# Substitutions in a minibinder for a halobacterial ATPase

The target is a RecA-superfamily ATPase of the KaiC/GvpD/RAD55 family, from Halobacteria.

Target sequence: MSLSTGSGFTADSLGLDPIDDGTSVLLTGEDSDALEAVFYRLTAPRDDEKAVLLATDADGRSVKQSLGRAERGADDRAAVLTCAGPAQGDDVRTVEDVSDLTGLGMQFSTLLAEATGEVDDFRAGILLCSTIMSEVEDTRSVYRFLNSNFLSELRRSKALGVCAVDTSADIGSDVTSTITGMKTSFSAHVEVESAGRNRATLDVSGLPGNDGTVDVSW

Starting binder: MTIEERLYALAKKQFDLIDEYGEEMSEDELFEVRDGYMDAVHARNDEEAFEKAEKAFNELIERLREKHSQ

Predicted structure:
């Protein structure tokens, strides 16, 4: 298993060793603050990277602010597709209807094309996959969207990708069964449990060198 | 139609193909469809290049629909 030097994505703000290129992370948790804090620390791009984020519940300004809190300068290196705010400049696009998977895919792909033309390494993320699942009645369509527009691209581009699921959300079906099914398509699963203000315990599986329990703070 | 409207139409063809036949498609075929779509995305600022990518993608979609419709 490859590791570490020169080929991985830094995650030391969470106490993790570098994450291999092409890794897809299913990030789950019931505390939205802890889930978001971990999500942004995984997806915040470093100096020589870009990020492309789909934000279902936050506008572009809010996402960029959260990225900047997670990593200095990350807000300048990120492009956002928002479902909860207006388009802004060249790096924030919008699709108001979260259930328009075709529109989400088209706009996300356009942001990806712009980012990959500029850097070799990028991070991608979806905050929140659970919101998409709650708004799209056919769960199979959501899985196909994730596979075709997110997961396959991570493998081809050797990117790091993170899909966040709020396990307290009402997604119209059993969230535990849904997570179990999603895990078969992802490289890794990170479960976030809040451990108090600005603290969490991560239960990590599928990240070589990192599996097990990790205590983090921010 | 604008380039953006044409891109949406191609995205819909991609999504519909995968919705109908994704379980029968190989990983290589899924990557081929994704690459074809991204070729069109990358050509979006050059009408002549876009028309070539659009045509190639439509031919790919038709071939895969014919293959898997049996």
């Amino acid at each position: 298993m490859s590791l570490s030097t020169g080929s991985g994505f830094t995650a030391d703000s969470l106490g993790l060793d570098p994450i291999d290129d092409g890794t897809s992370v299913l990030l789950t948790g019931e505390d939205s603050d802890a889930l978001e804090a971990v999500f942004y620390r995984l997806t915040a791009p470093r100096d020589d990277e870009k990020a492309v984020l789909l934000a279902t519940d936050a506008d572009g300004r809010s996402v960029k602010q959260s990225l900047g809190r997670a990593e200095r300068g990350a807000d300048d290196r990120a492009a956002v597709l928002t479902c909860a705010g207006p388009a802004q400049g060249d790096d924030v696009r919008t699709v108001e209807d979260v259930s328009d998977l075709t529109g989400l895919g088209m706009q996300f792909s356009t942001l990806l094309a712009e980012a990959t033309g500029e850097v070799d390494d990028f991070r991608a993320g979806i905050l929140l996959c659970s919101t998409i699942m709650s708004e799209v009645e056919d769960t199979r369509s959501v899985y196909r969207f994730l596979n075709s527009n997110f997961l396959s691209e991570l493998r081809r581009s050797k990117a790091l990708g993170v899909c966040a699921v709020d396990t307290s959300a009402d997604i119209g079906s059993d969230v535990t069964s849904t997570i179990t099914g999603m895990k078969t398509s992802f490289s890794a699963h990170v479960e976030v449990e809040s451990a108090g203000r600005n603290r969490a315990t991560l239960d990590v599986s599928g990240l070589p060198g990192n599996d097990g329990t990790v205590d983090v703070s921010w | 139609m604008t380039i953006e409207e044409r891109l949406y139409a191609l995205a819909k063809k991609q999504f519909d193909l995968i919705d109908e036949y994704g379980e029968e498609m190989s990983e290589d075929e899924l990557f081929e469809v994704r690459d074809g779509y991204m070729d069109a995305v990358h050509a979006r600022n050059d009408e002549e290049a876009f028309e070539k990518a659009e045509k190639a993608f439509n031919e790919l979609i038709e071939r895969l629909r014919e293959k898997h419709s049996q």

All structures and binding effects here, however plausible, are predictions rather than measurements.

## Round 1

The binder's Asp19 forms a salt bridge with the target's Arg144, and Met38 rests on target Ser109. After changing aspartate 19 to alanine and methionine 38 to arginine, is predicted binding more or less avid?

Much less avid, it seems. Ala19 only grazes Arg144. Arg38 hydrogen-bonds to target Thr116 but nears target Arg156, where like charges probably repel.

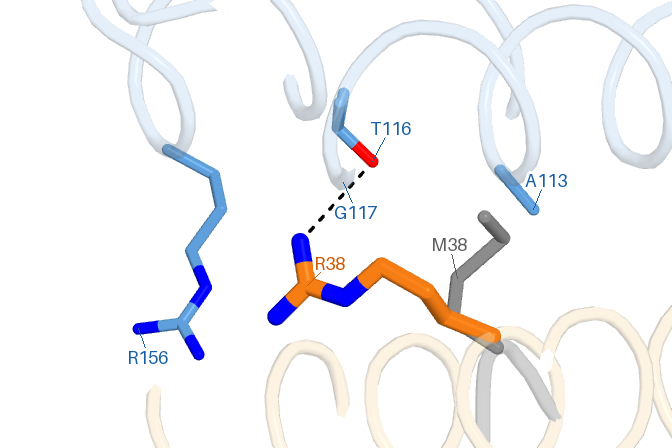
Methionine 38 to arginine near target Ala113, Thr116 and Arg156, with the old binder overlaid on the new pose (old side chain gray, new orange, target blue). Throughout, dashed lines are the polar contacts of just the one model drawn; the discussion ignores those that don't recur across predictions.

## Round 2

The binder's Phe31 lies against target Arg155, while Asp19 pairs with Arg144. Is predicted binding preserved with aspartate 19 to alanine and phenylalanine 31 to glutamine?

Preserved and improved, so both substitutions carry forward. Ala19 packs against Arg144, Gln31 brushes target Ser152, and binder Glu23 gains a salt bridge to target Arg140. Neither substitution can be credited alone, but Arg38 now looks the likelier culprit in round 1.

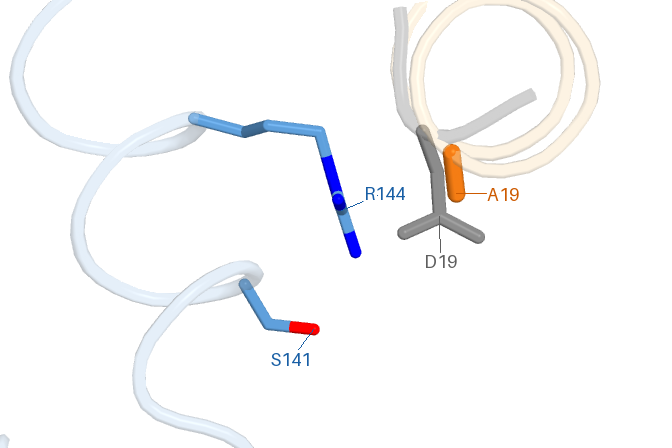
Aspartate 19 to alanine, beside target Ser141 and Arg144.

## Round 3

The binder's Ala19 touches target Arg144, and Asp35 pairs with target Arg156. Do alanine 19 to tyrosine and aspartate 35 to glutamate improve predicted binding?

No, they are a regression. Tyr19 hydrogen-bonds to target Asp138, but Glu35 finds no steady partner, suggesting that the salt bridge suits the shorter acid.

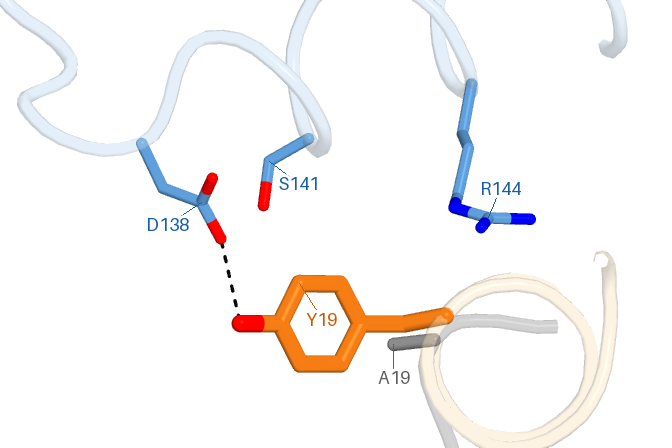
Alanine 19 to tyrosine, with target Asp138, Ser141 and Arg144.

## Round 4

The binder's Tyr8 hydrogen-bonds to target Asp100 and covers Thr102, Gly103 and Met106; binder Arg34 touches target Asn147 and Ser148. Do tyrosine 8 to arginine and arginine 34 to phenylalanine raise or lower predicted avidity?

They lower it sharply. Arg8 pairs with Asp100 but leaves Gly103, which probably suits a flat ring. Phe34 keeps the packing but cannot hydrogen-bond to Ser148.

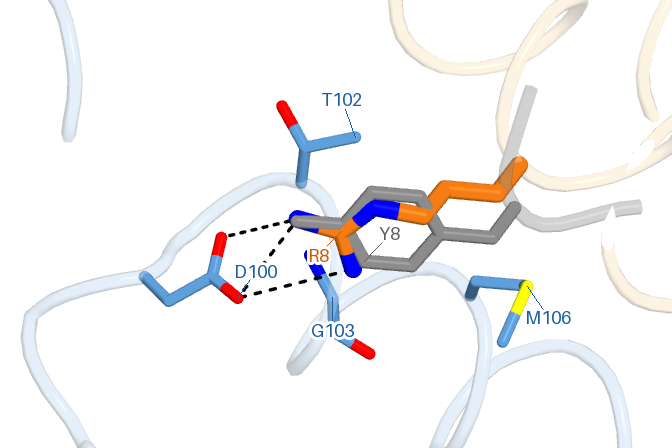
Tyrosine 8 to arginine, with target Asp100, Thr102, Gly103 and Met106.

## Round 5

The binder's Met38 touches target Ser109, while His68 has no steady contact. Does predicted binding survive methionine 38 to phenylalanine and histidine 68 to phenylalanine?

Yes, essentially unchanged, so the round 2 design stays. Phe38 also reaches target Asn149, Glu153 and Arg156, while Phe68 remains unengaged. Broader contact need not bring a gain.

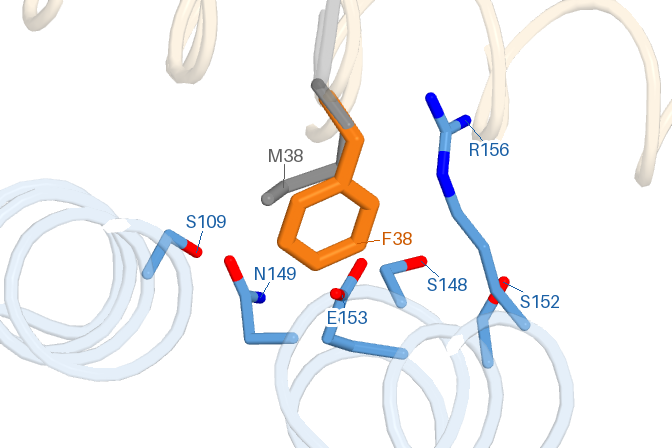
Methionine 38 to phenylalanine, near target Ser109, Asn149, Glu153 and Arg156.

## Round 6

The binder's Ala11 grazes target Thr102 and Met106, and Arg34 hydrogen-bonds to target Ser148. Are alanine 11 to valine and arginine 34 to glutamine a predicted improvement?

No, neither better nor worse, and neither is kept. Val11 packs more closely and Gln34 bonds to target Ser152, but binder Glu4 loses target Met106 and Gln107, perhaps offsetting this.

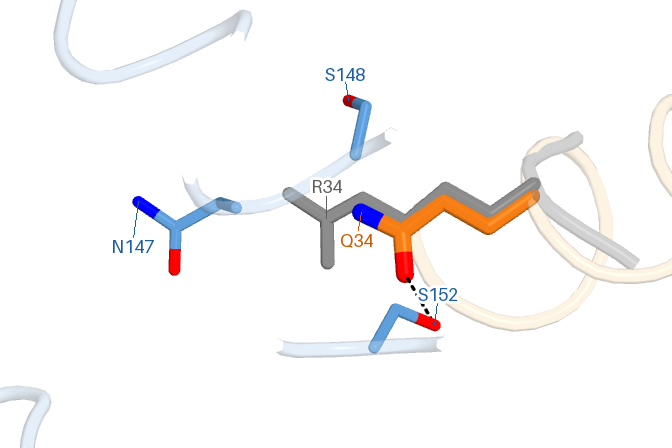
Arginine 34 to glutamine, with target Asn147, Ser148 and Ser152.

## Round 7

The binder's Ala11 and Lys12 both skim target Thr102. After alanine 11 to glutamate and lysine 12 to arginine, is modelled binding tighter or weaker?

Far weaker, it seems, and no reliable pose emerges. Burying a charge near target Met106 may be costly, though there are no contacts to support that inference.

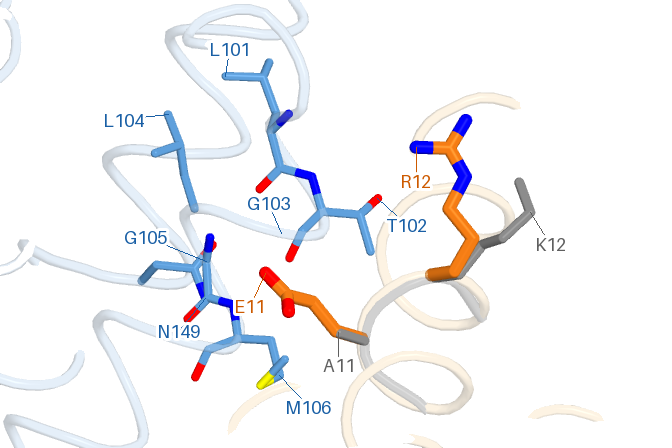
Alanine 11 to glutamate and lysine 12 to arginine, overlaid on the earlier pose near target Thr102 and Met106.

## Round 8

The binder's Ala19 meets target Arg144, and Tyr37 brushes target Met106, Ser109 and Asn149. Is predicted binding retained with alanine 19 to methionine and tyrosine 37 to alanine?

Yes, about equally, and neither is adopted. Met19 extends to target Arg140 and Ser141, while Ala37 loses contact. The effects may cancel, or both may be small.

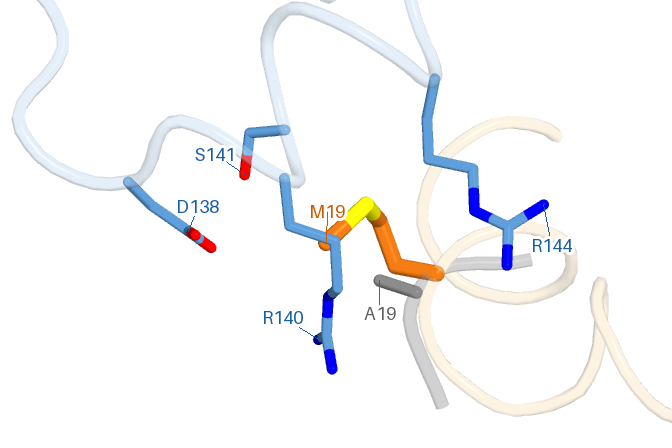
Alanine 19 to methionine, with target Arg140, Ser141 and Arg144.

## Round 9

The binder's Lys12 skims target Thr102, and Val41 sits on target Ser109. Do lysine 12 to histidine and valine 41 to leucine improve predicted binding?

No, they are a large regression. His12 stays marginal, Leu41 shifts to target Thr110, and binder Glu4 loses its salt bridge to target Arg93. These modest changes do not explain so large a drop.

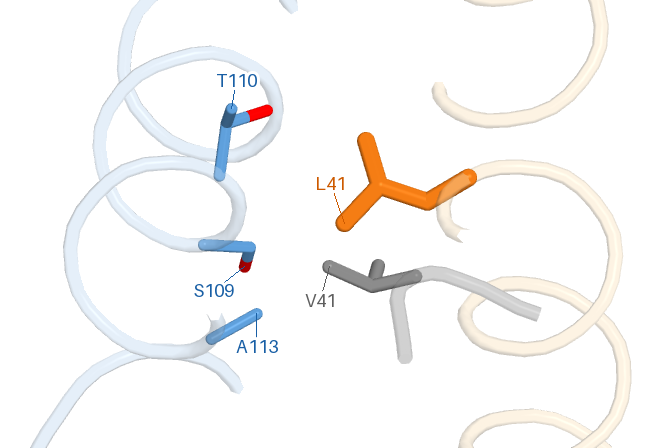
Valine 41 to leucine, with target Ser109, Thr110 and Ala113.

## Round 10

The binder's Leu7 packs against target Met106, and Arg34 bonds to target Ser148. After leucine 7 to lysine and arginine 34 to glutamate, is predicted binding more or less avid?

Less avid, apparently. Glu34 pairs with target Arg155, but binder Glu4 and Arg44 lose their salt bridges. Lys7 still touches Met106, which probably prefers a nonpolar neighbor.

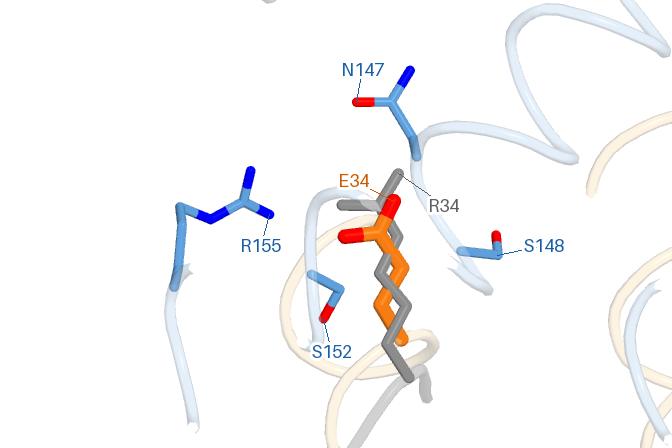
Arginine 34 to glutamate, with target Ser148 and Arg155.

## Round 11

The binder's Gln14 grazes target Ser148 and Asn149, while Arg34 contacts target Asn147 and Ser148. Is predicted binding preserved with glutamine 14 to asparagine and arginine 34 to tyrosine?

Preserved and improved, making this the best design so far. Asn14 remains peripheral. Tyr34 spreads across target Asn149, Ser152, Glu153 and Arg156, hydrogen-bonding to Glu153. A ring with a polar tip plausibly suits this patch, though the substitutions are not tested separately.

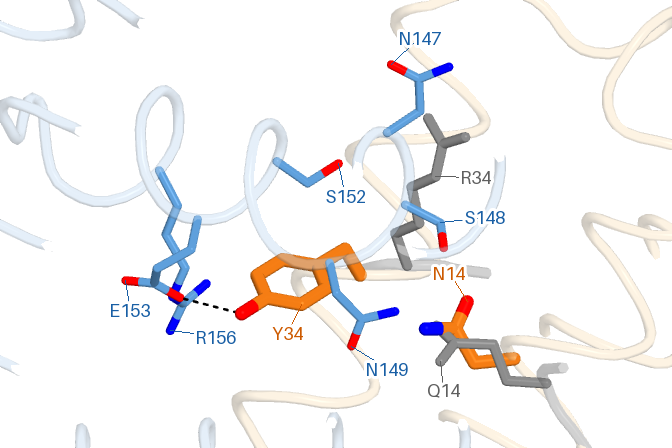
Arginine 34 to tyrosine and glutamine 14 to asparagine, near target Asn149, Ser152, Glu153 and Arg156.

## Round 12

The binder's Lys12 lightly touches target Thr102, and Ala19 meets target Arg144. Are lysine 12 to phenylalanine and alanine 19 to isoleucine a predicted improvement?

No, a severe regression. Phe12 adds no packing, and Ile19 trades Arg144 for target Ser141. Exposing a nonpolar ring or crowding the site with branched isoleucine could be responsible.

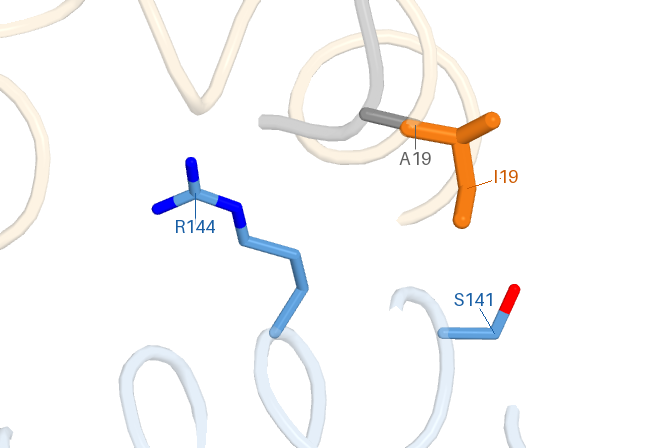
Alanine 19 to isoleucine, with target Ser141 and Arg144.

## Round 13

The binder's Tyr37 now hydrogen-bonds to target Ser109, while Lys12 stays near target Thr102. Do lysine 12 to asparagine and tyrosine 37 to serine strengthen or weaken predicted binding?

They weaken it greatly, and the binder docks differently. Asn12 bonds to target Asn147, and Ser37 to the backbone of target Thr184. Losing the ring is tolerated in round 8, albeit in an earlier design, so suspicion falls on replacing Lys12.

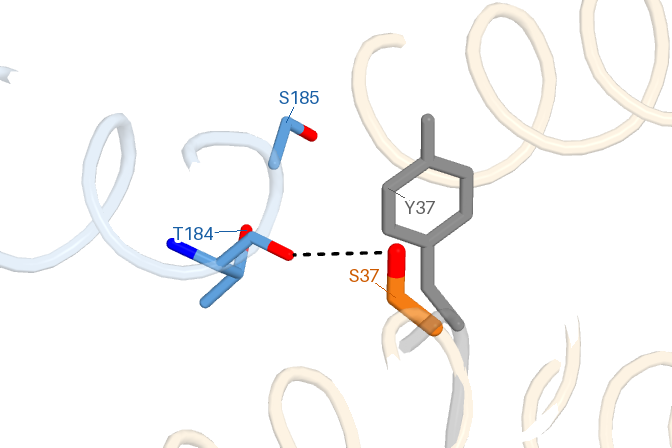
Tyrosine 37 to serine near target Thr184 and Ser185, with the old binder overlaid on the new pose.

## Round 14

The binder's Asn14 grazes target Ser148 and Asn149, and Tyr34 bonds to target Glu153. Does predicted binding hold with asparagine 14 to histidine and tyrosine 34 to glutamate?

No, it is reduced. His14 loses contact. Glu34 bonds to target Ser152 but gives up the ring's packing and probably repels nearby Glu153.

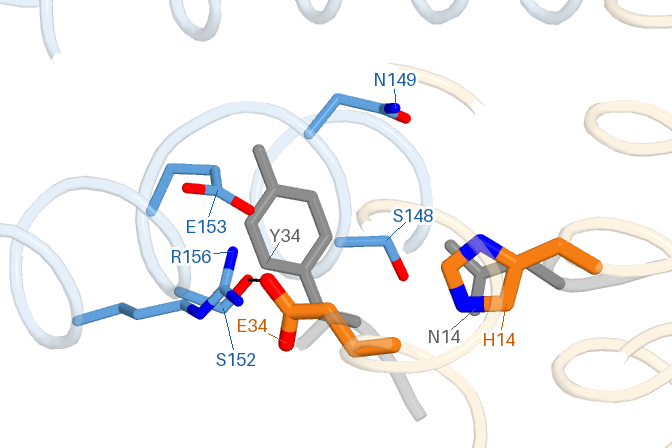
Tyrosine 34 to glutamate and asparagine 14 to histidine, near target Ser152 and Glu153.

## Round 15

The binder's Leu7 and Tyr8 both touch target Met106, with Tyr8 also covering Asp100, Thr102 and Gly103. Do leucine 7 to methionine and tyrosine 8 to glutamine improve predicted binding?

No, they are a large setback. Met7 moves to target Thr110, and Gln8 retains only Met106. As in round 4, losing tyrosine's broad face is a likely cause.

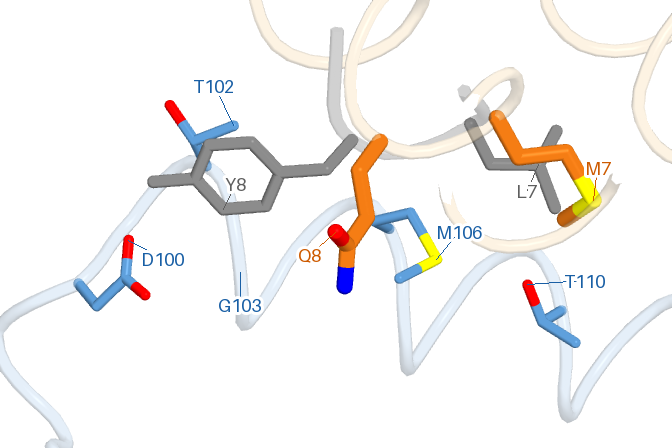
Tyrosine 8 to glutamine and leucine 7 to methionine, near target Asp100, Met106 and Thr110.

## Round 16

The binder's Phe15 packs against target Leu101, Ser141, Arg144 and Phe145, and Tyr34 bonds to target Glu153. After phenylalanine 15 to leucine and tyrosine 34 to histidine, is predicted binding more or less avid?

Apparently neither, and the substitutions are not kept. Leu15 touches target Leu101 and Thr102. His34 preserves the bond to Glu153, suggesting that another polar ring can serve here.

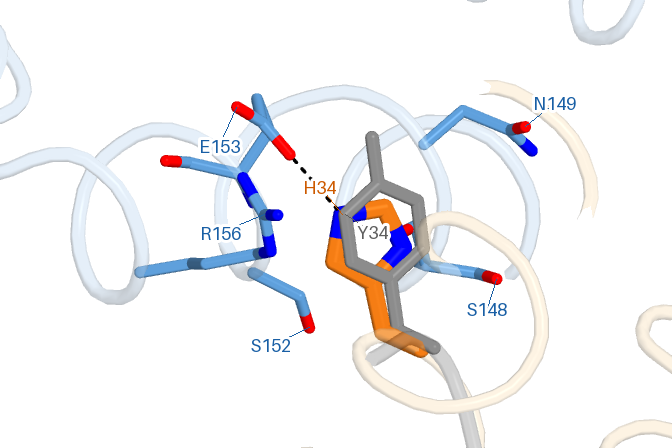
Tyrosine 34 to histidine, with target Ser148, Ser152 and Glu153.

## What this target wants

The best design overall comes from round 11 and is predicted to bind far better than the start. It carries glutamine 14 to asparagine, aspartate 19 to alanine, phenylalanine 31 to glutamine and arginine 34 to tyrosine.

Final binder: MTIEERLYALAKKNFDLIAEYGEEMSEDELQEVYDGYMDAVHARNDEEAFEKAEKAFNELIERLREKHSQ

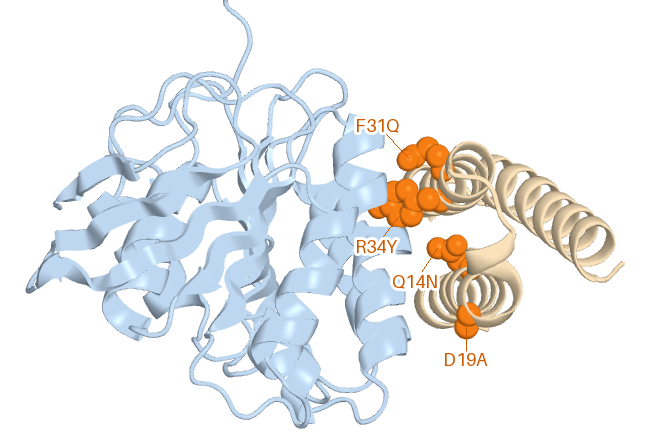
The final complex, with the target pale blue, the binder pale orange and the substituted side chains as orange spheres.

On the binder's first helix, the predictions favor Leu7 and Tyr8 around target Met106, a nonpolar residue at 15 against target Leu101, and alanine or flexible methionine at 19 beside target Arg144.

On the second helix, they favor Gln31 bonding to target Ser152 and Arg155, a hydrogen-bonding ring at 34 facing target Glu153, and aspartates at 35 and 39 for target Arg156. Met38 and Val41 provide nonpolar cover for target Ser109.

Because substitutions come in pairs, the cautions are tentative. The predictions argue against replacing Tyr8, placing glutamate at 11 or 34, and putting arginine at 38. They also favor keeping Lys12: every variant replacing it fares far worse, though its slight contact does not explain why.